# Antibody mutations at the surface of HPr

The target was the phosphocarrier protein HPr from Desulfovibrio: MEDIEILPEGARLTLRLMMANGLHARPAARISKEAQRYRSSIRIISENGEADAKSILDVLSLAIPHNSLCTLEATGPDAREAVAAVGTIFLQQD

The starting binder was an antibody Fv with a heavy and a light chain: VH: QVQLVQSGAEVKKPGSSVKVSCKASGYTFIGYAIHWVRQAPGQGLEWMGIIFPIYGTAYYNQRFKGRVTITADESTSTAYMELSSLRSEDTAVYYCARAAGHSTPIRYWGQGTLVTVSS VL: DIVMTQTPLSLSVTPGQPASISCRSSQSVVGSIGSDRLHWYLQKPGQSPQLLIYKASNRASGVPDRFSGSGSGTDFTLKISRVEAEDVGVYYCMQSVNNRFTFGQGTKLEIK

Numbering runs sequentially along each chain, without an antibody scheme. Binder residues are marked heavy or light. All structures and binding changes came from computation, not measurement.

The site centred on a helical stretch of HPr bearing Leu57, Asp58, Leu60 and Ser61. In CDR-H2, heavy Phe52, Tyr55 and Tyr59 covered its leucines, while CDR-H3 reached toward HPr Asn48 and Glu50. Light Ser32 and Ile33 met the strands carrying HPr Arg43 and Asp52, and light Arg37 formed a salt bridge with HPr Asp58.

Each candidate was built on and compared with the template, the best design up to that point.

## 1. Light Ile33Phe and light Asn99Tyr

With light Ile33Phe and Asn99Tyr in place, predicted binding fell. Light Ile33 had rested against HPr Arg43 and Asp52, while light Asn99 had touched HPr Leu57 and hydrogen-bonded to Asp58. The larger rings may have crowded these sites, but no reliable complex emerged to show it.

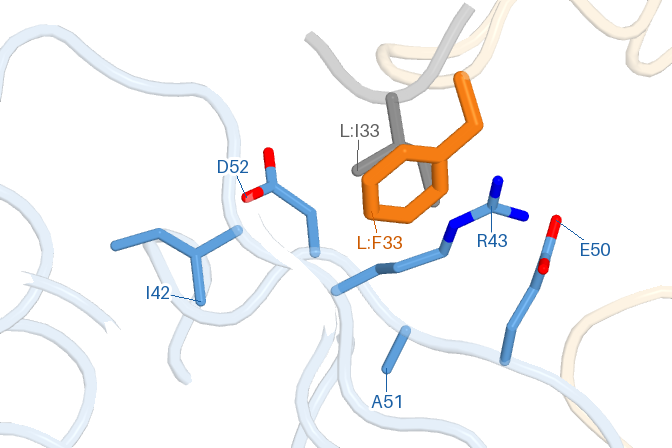
Light Ile33Phe (old side chain gray, new orange) beside HPr Arg43, Glu50 and Asp52 (blue). Each close-up shows one of several predicted models, with close polar atoms joined by dashes; the text counts only contacts that most of the models share.

## 2. Light Asn99Asp

Tighter binding was computed for light Asn99Asp. The aspartate stayed against HPr Leu57 but, lacking the amide's donor group, lost the hydrogen bond to Asp58. Meanwhile the backbone of light Ile33 gained one to HPr Arg43, so a small repositioning may have outweighed the loss. This candidate became the template.

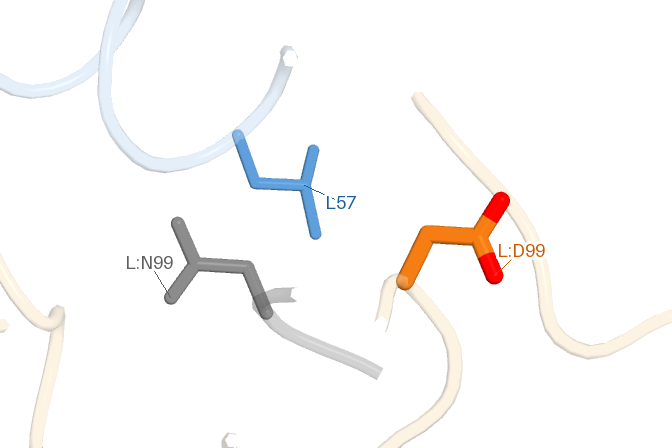
Light Asn99Asp beside HPr Leu57, with the old binder laid onto the new pose.

## 3. Heavy Ser103Thr

The predicted consequence of heavy Ser103Thr was essentially preserved binding. In the template, serine only grazed HPr Asp58 and Ser61, and threonine made similarly faint contact with Glu50 and Ala51. The added methyl apparently found little to hold, and the template was kept.

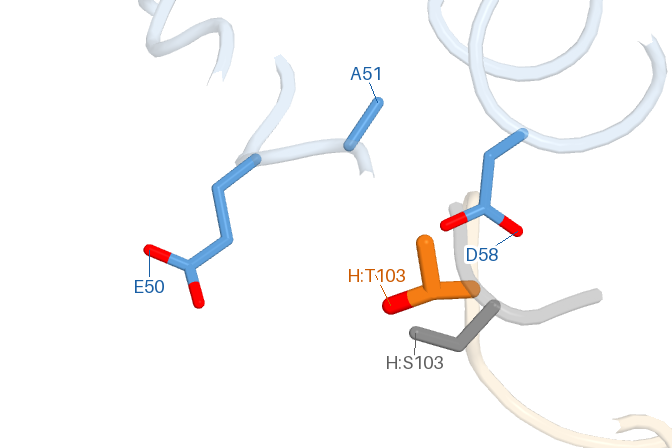
Heavy Ser103Thr near HPr Glu50, Ala51 and Asp58.

## 4. Heavy Tyr55Leu and light Ile33Val

Heavy Tyr55Leu with light Ile33Val appeared to impair modelled binding severely. The tyrosine had lain against HPr Leu23, His24 and Leu60 and hydrogen-bonded to the Leu23 backbone. Leucine offers neither ring nor hydroxyl, and valine has less reach toward HPr Arg43 and Asp52. Either could have mattered, as the binder could not be placed reliably.

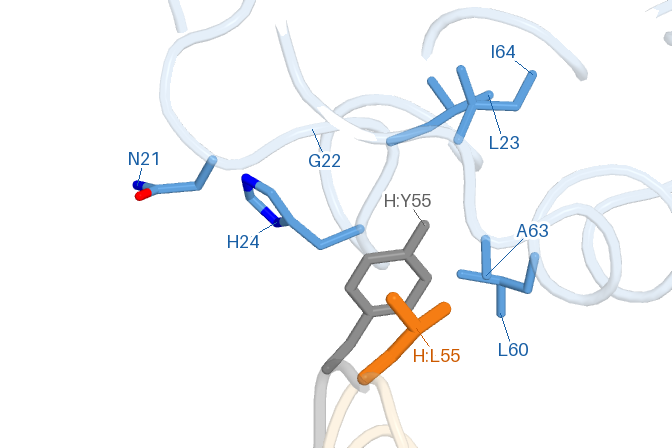
Heavy Tyr55Leu near HPr Leu23, His24 and Leu60.

## 5. Heavy Phe52Tyr and heavy Tyr55Ala

Were the binder to take on heavy Phe52Tyr and Tyr55Ala, the expected result would be a large loss of binding. Heavy Phe52 had covered HPr Leu57, Leu60 and Ser61. Adding a hydroxyl there while removing the neighbouring ring plausibly spoiled the fit over the leucines, although the resulting structure was uncertain.

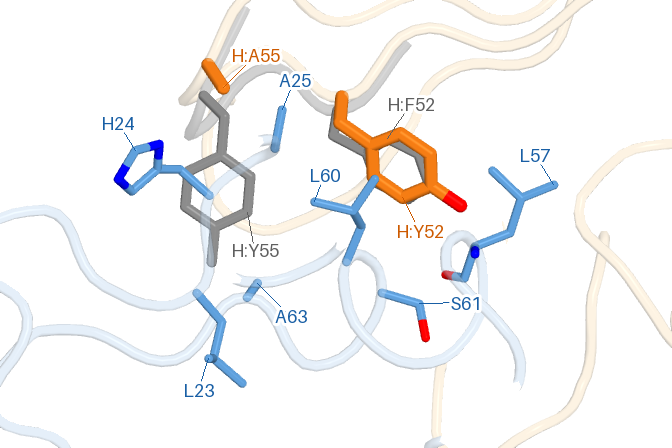
Heavy Phe52Tyr and Tyr55Ala, laid onto the earlier pose, near HPr Leu23, His24, Leu57 and Leu60.

## 6. Light Ser32Tyr and light Phe101Ser

In the prediction, light Ser32Tyr with Phe101Ser seemed to hurt binding. Light Tyr32 kept its backbone hydrogen bond to HPr Asp52 but traded the side-chain bond for packing against Asp52 and Lys54. Light Ser101 lost phenylalanine's contact with HPr Leu57, and light Ile33 lost its bond to HPr Arg43. The new packing apparently could not compensate.

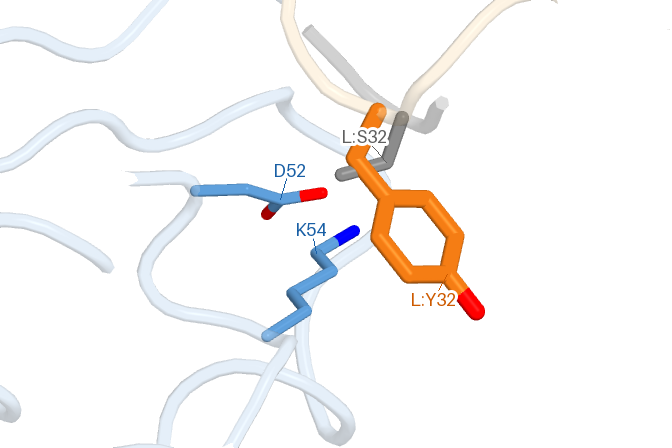
Light Ser32Tyr beside HPr Asp52 and Lys54.

## 7. Heavy Thr104Asn and light Asp99Tyr

With heavy Thr104Asn and light Asp99Tyr in place, computed binding dropped. Heavy position 104 went from no stable contact to brushing HPr Asp58. Light Tyr99 still met HPr Leu57, but the bond from light Ile33 to HPr Arg43 disappeared. The bulky ring may have shifted the light chain, though neither mutation was isolated.

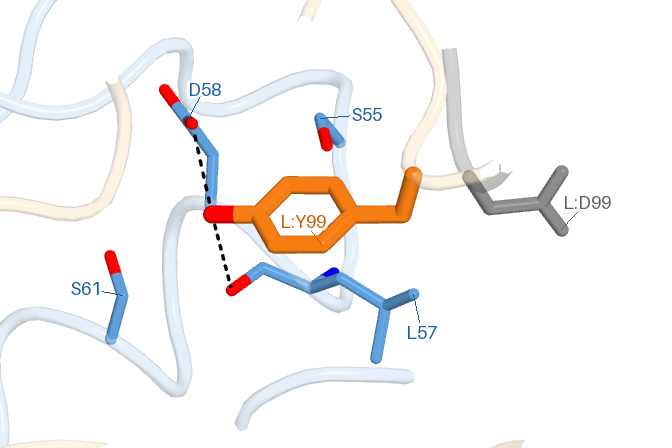
Light Asp99Tyr near HPr Ser55, Leu57 and Asp58, with the old binder laid onto the new pose.

## 8. Heavy Phe52Tyr and light Gly31Thr

Much weaker binding was computed for heavy Phe52Tyr with light Gly31Thr, and no dependable structure resulted. Light Gly31 had only skimmed HPr Asp52, whereas heavy Phe52 had sat on the leucine patch. As in candidate 5, burying a hydroxyl may have been costly, but so might losing glycine's flexibility.

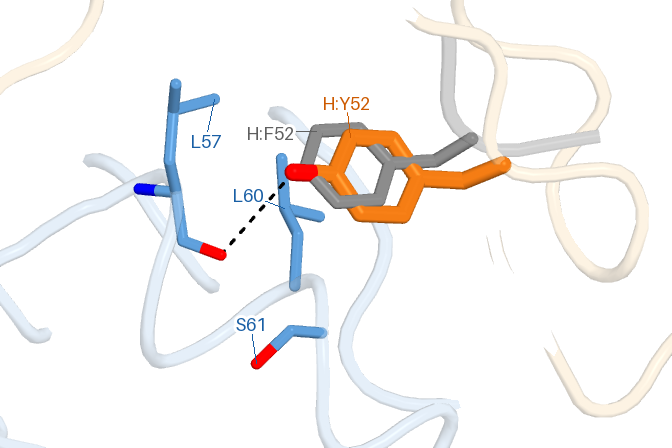
Heavy Phe52Tyr beside HPr Leu57, Leu60 and Ser61.

## 9. Heavy Tyr59Gln

The modelled consequence of heavy Tyr59Gln was weakened binding. Tyrosine had spanned HPr Ile56, Leu57 and Leu60, while glutamine reached only Leu57. This single mutation suggested that a broad ring covers these nonpolar side chains better than a narrow, flexible amide.

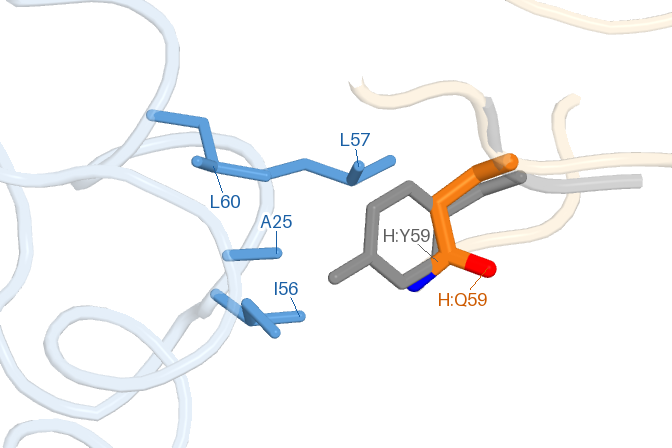
Heavy Tyr59Gln near HPr Ala25, Ile56, Leu57 and Leu60.

## 10. Heavy Tyr59His and heavy Ser103Ile

Heavy Tyr59His with Ser103Ile appeared to impair predicted binding greatly. Histidine offered a smaller, more polar ring to HPr Ile56, Leu57 and Leu60, and isoleucine added bulk where serine had grazed Asp58 and Ser61. The complex was too uncertain to separate these possible causes.

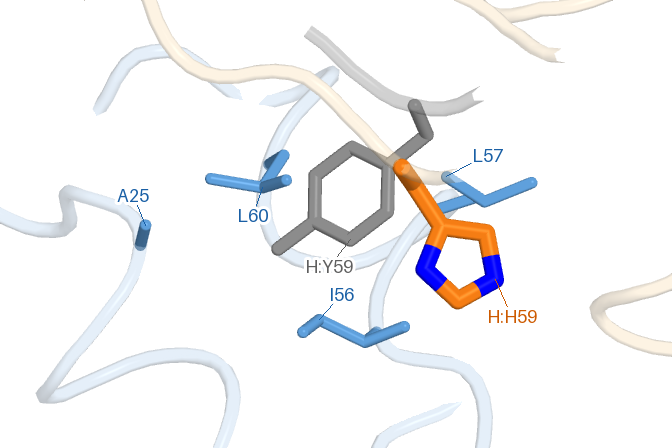
Heavy Tyr59His near HPr Ala25, Ile56, Leu57 and Leu60.

## 11. Heavy Ser103Thr and light Gly31Asp

When the binder took on heavy Ser103Thr and light Gly31Asp, the predicted result was a large improvement in binding. Unlike the loosely engaged serine, heavy Thr103 hydrogen-bonded to the HPr Glu50 backbone and nestled among Ala51, Asp58, Ser61 and Leu62. Light Ile33 also reached HPr Ser41.

Threonine alone had been neutral, so the gain apparently required light Asp31, by itself or in combination. Its own contacts did not explain why, since it brought a like charge close to HPr Asp52. Both mutations entered the template.

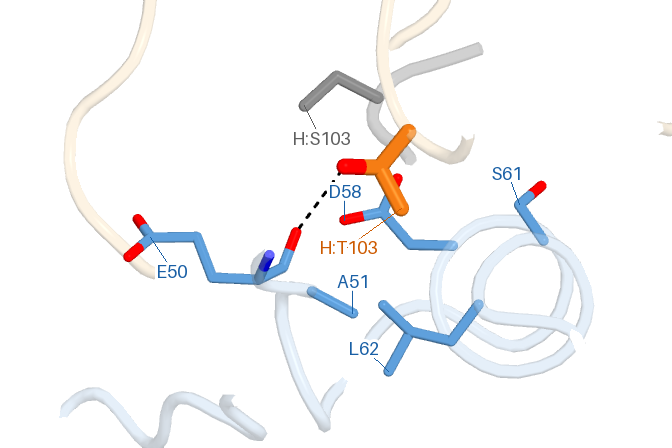
Heavy Ser103Thr among HPr Glu50, Ala51, Asp58, Ser61 and Leu62.

## 12. Heavy Tyr55His and light Asp99Tyr

Heavy Tyr55His with light Asp99Tyr seemed to hurt computed binding badly. Heavy Tyr55 had hydrogen-bonded to the backbones of HPr Leu23 and Ile64, probably beyond histidine's reach. Tyrosine at light 99, beside HPr Leu57, had also featured in earlier setbacks. Without a trustworthy structure, both remained suspect.

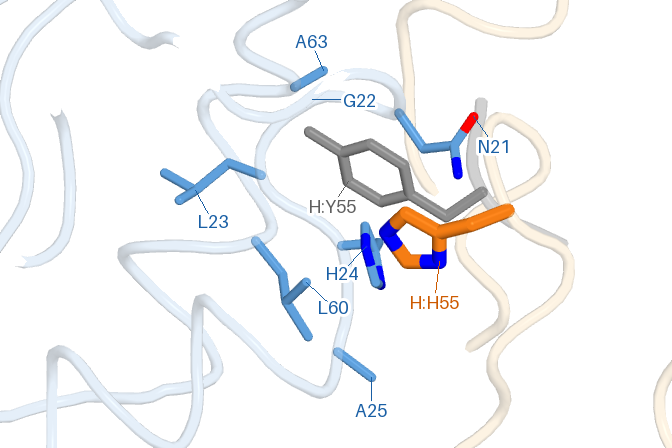
Heavy Tyr55His near HPr Leu23, His24 and Leu60.

## 13. Heavy Pro105Ile and light Asp36Asn

With heavy Pro105Ile and light Asp36Asn in place, predicted binding rose sharply. Neither position contacted HPr steadily, before or after. Yet heavy Ile50 and Thr104 now met HPr Leu57, and the heavy His102 backbone hydrogen-bonded to HPr Ser61, while heavy Thr103 released HPr Glu50, Ala51 and Asp58.

Removing proline's backbone constraint, a negative charge, or both may have let the loops settle differently against the helix. The pair was carried forward in the template.

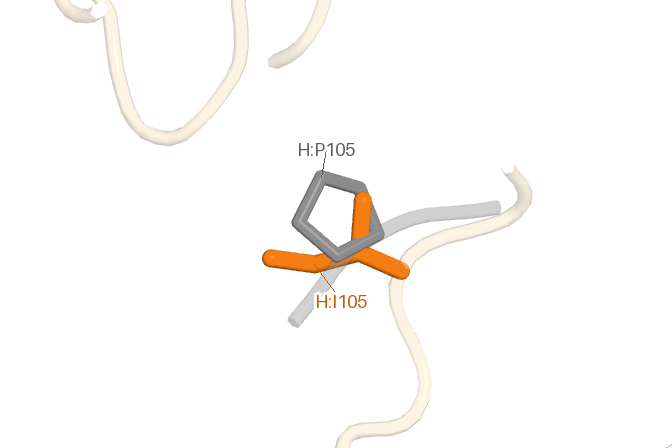
Heavy Pro105Ile, with no HPr residue close enough to draw.

## 14. Heavy Ala100Met and heavy His102Gly

Weaker binding was computed for heavy Ala100Met with His102Gly. Heavy position 100 made no lasting contact in either form. The histidine had pressed against HPr Asn48 and Leu62 and hydrogen-bonded with Ser61, all of which glycine merely brushed. Heavy Ile50 also left HPr Leu57, and a new backbone bond from heavy Thr103 to HPr Ser61 seemed insufficient compensation.

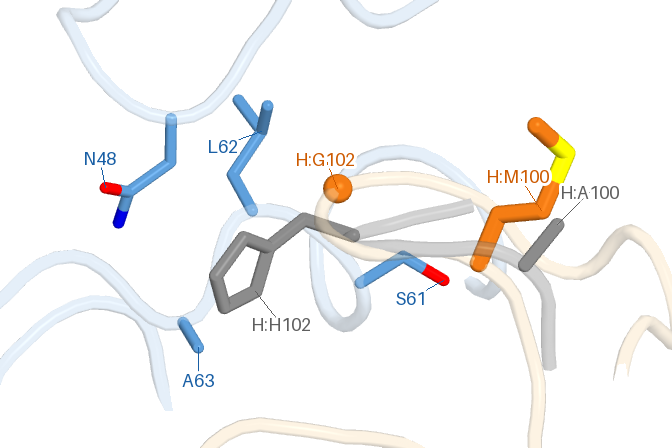
Heavy Ala100Met and His102Gly with HPr Asn48, Ser61, Leu62 and Ala63.

## 15. Heavy Tyr59Ile and light Ile33Asp

The predicted consequence of heavy Tyr59Ile with light Ile33Asp was greatly weakened binding. One mutation removed the ring over HPr Ile56, Leu57 and Leu60. The other put a carboxylate where isoleucine had met HPr Ser41, Arg43 and Asp52. Lost packing and repulsion from Asp52 were plausible causes, but the binder's placement was unresolved.

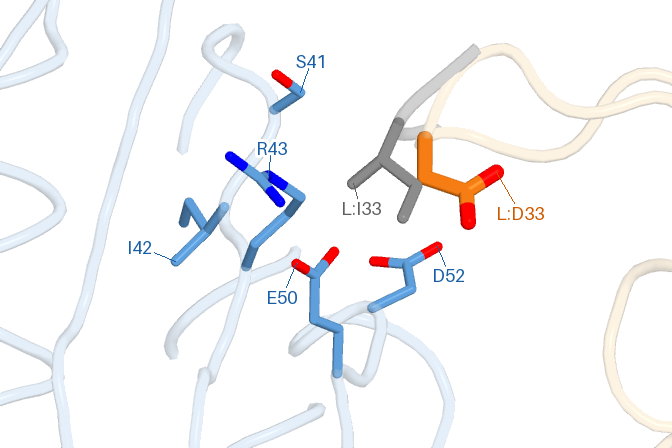
Light Ile33Asp near HPr Ser41, Arg43, Glu50 and Asp52.

## 16. Heavy His102Gly

Heavy His102Gly alone appeared to impair modelled binding. Contacts with HPr Asn48, Ser61 and Leu62 again faded, and the heavy Thr103 backbone again bonded to HPr Ser61. Losing the histidine could therefore account for candidate 14 without any harm from the methionine.

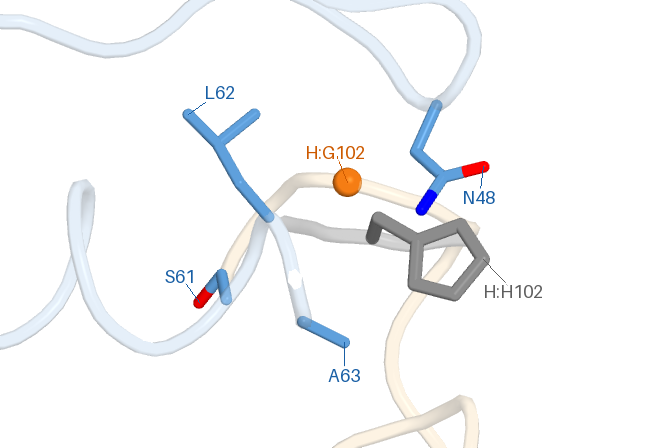
Heavy His102Gly near HPr Asn48, Ser61, Leu62 and Ala63.

## 17. Heavy Thr103Arg

Were the binder to take on heavy Thr103Arg, the expected result would be a steep loss of binding. Threonine had only grazed HPr Ser61. Arginine formed a salt bridge with HPr Asp58, hydrogen-bonded to Ser55 and lay along Leu57 and Ser61. However, heavy His102 lost its packing against HPr Asn48 and Leu62 and its backbone bond to Ser61. The long side chain probably gained its contacts by displacing its neighbour.

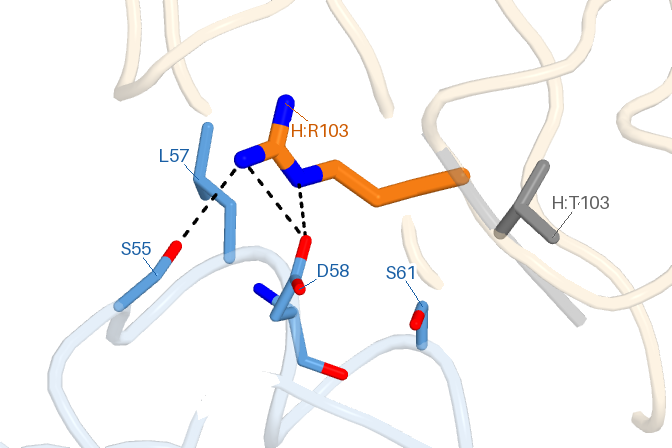
Heavy Thr103Arg among HPr Ser55, Leu57, Asp58 and Ser61.

## 18. Heavy His102Gln and light Arg37Gln

Heavy His102Gln with light Arg37Gln seemed to hurt predicted binding severely. Neither glutamine held on to HPr, so the histidine's contacts and the salt bridge to HPr Asp58 vanished together. Heavy Ile54 left HPr Ala63 and heavy Thr104 left HPr Leu57, suggesting a wider loosening despite a new bond from heavy Thr103 to the HPr Leu57 backbone.

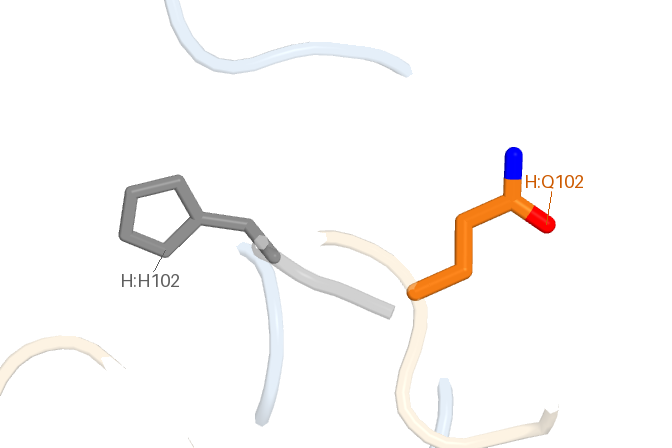
Heavy His102Gln, with the old binder laid onto the new pose and no HPr residue close enough to draw.

## The resulting design

Candidate 13 was the best overall, with predicted binding far stronger than at the start. It carried heavy Ser103Thr and Pro105Ile, and light Gly31Asp, Asp36Asn and Asn99Asp.

Its sequence was: VH: QVQLVQSGAEVKKPGSSVKVSCKASGYTFIGYAIHWVRQAPGQGLEWMGIIFPIYGTAYYNQRFKGRVTITADESTSTAYMELSSLRSEDTAVYYCARAAGHTTIIRYWGQGTLVTVSS VL: DIVMTQTPLSLSVTPGQPASISCRSSQSVVDSIGSNRLHWYLQKPGQSPQLLIYKASNRASGVPDRFSGSGSGTDFTLKISRVEAEDVGVYYCMQSVNDRFTFGQGTKLEIK

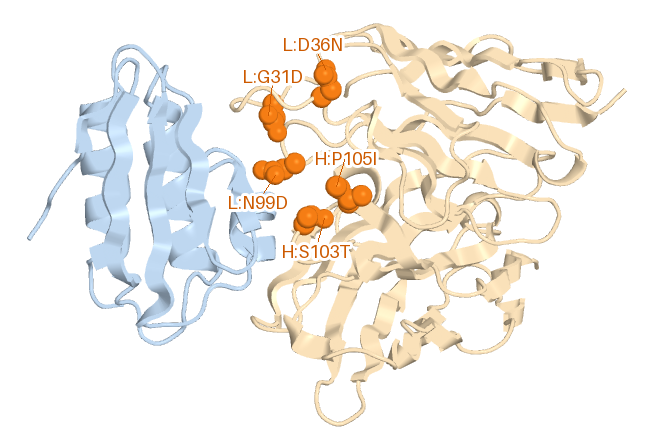
The whole final complex, with HPr pale blue, the binder pale orange and side chains that differ from the start as orange spheres.

## What HPr wants from a binder

The predictions favoured aromatic cover for the nonpolar patch of HPr Ile56, Leu57 and Leu60: phenylalanine at heavy 52 and tyrosines at heavy 55 and 59. Heavy Ile50, heavy Thr104 and light Phe101 completed the packing around HPr Leu57.

Around that patch, they favoured histidine at heavy 102 against HPr Asn48, Ser61 and Leu62, and arginine at light 37 opposite HPr Asp58. The strands suited a small hydrogen-bonding serine at light 32 and a branched, nonpolar isoleucine at light 33. Light 99 suited aspartate, which in the final model hydrogen-bonded to HPr Ser55 and the backbones of Ile56 and Leu57. Of these preferences, only those at heavy 59, heavy 102 and light 99 were isolated by single mutations.

Changes to avoid, by these predictions, included shrinking the CDR-H2 rings, adding a hydroxyl at heavy 52, removing the histidine at heavy 102, and placing bulky residues at heavy 103 or light 99. The largest predicted gains came from heavy Thr103 paired with light Asp31, and heavy Ile105 paired with light Asn36. All sat at positions that had made little or no contact in the preceding template, suggesting that the binder did best when its aromatic core stayed intact and the surrounding loops were adjusted.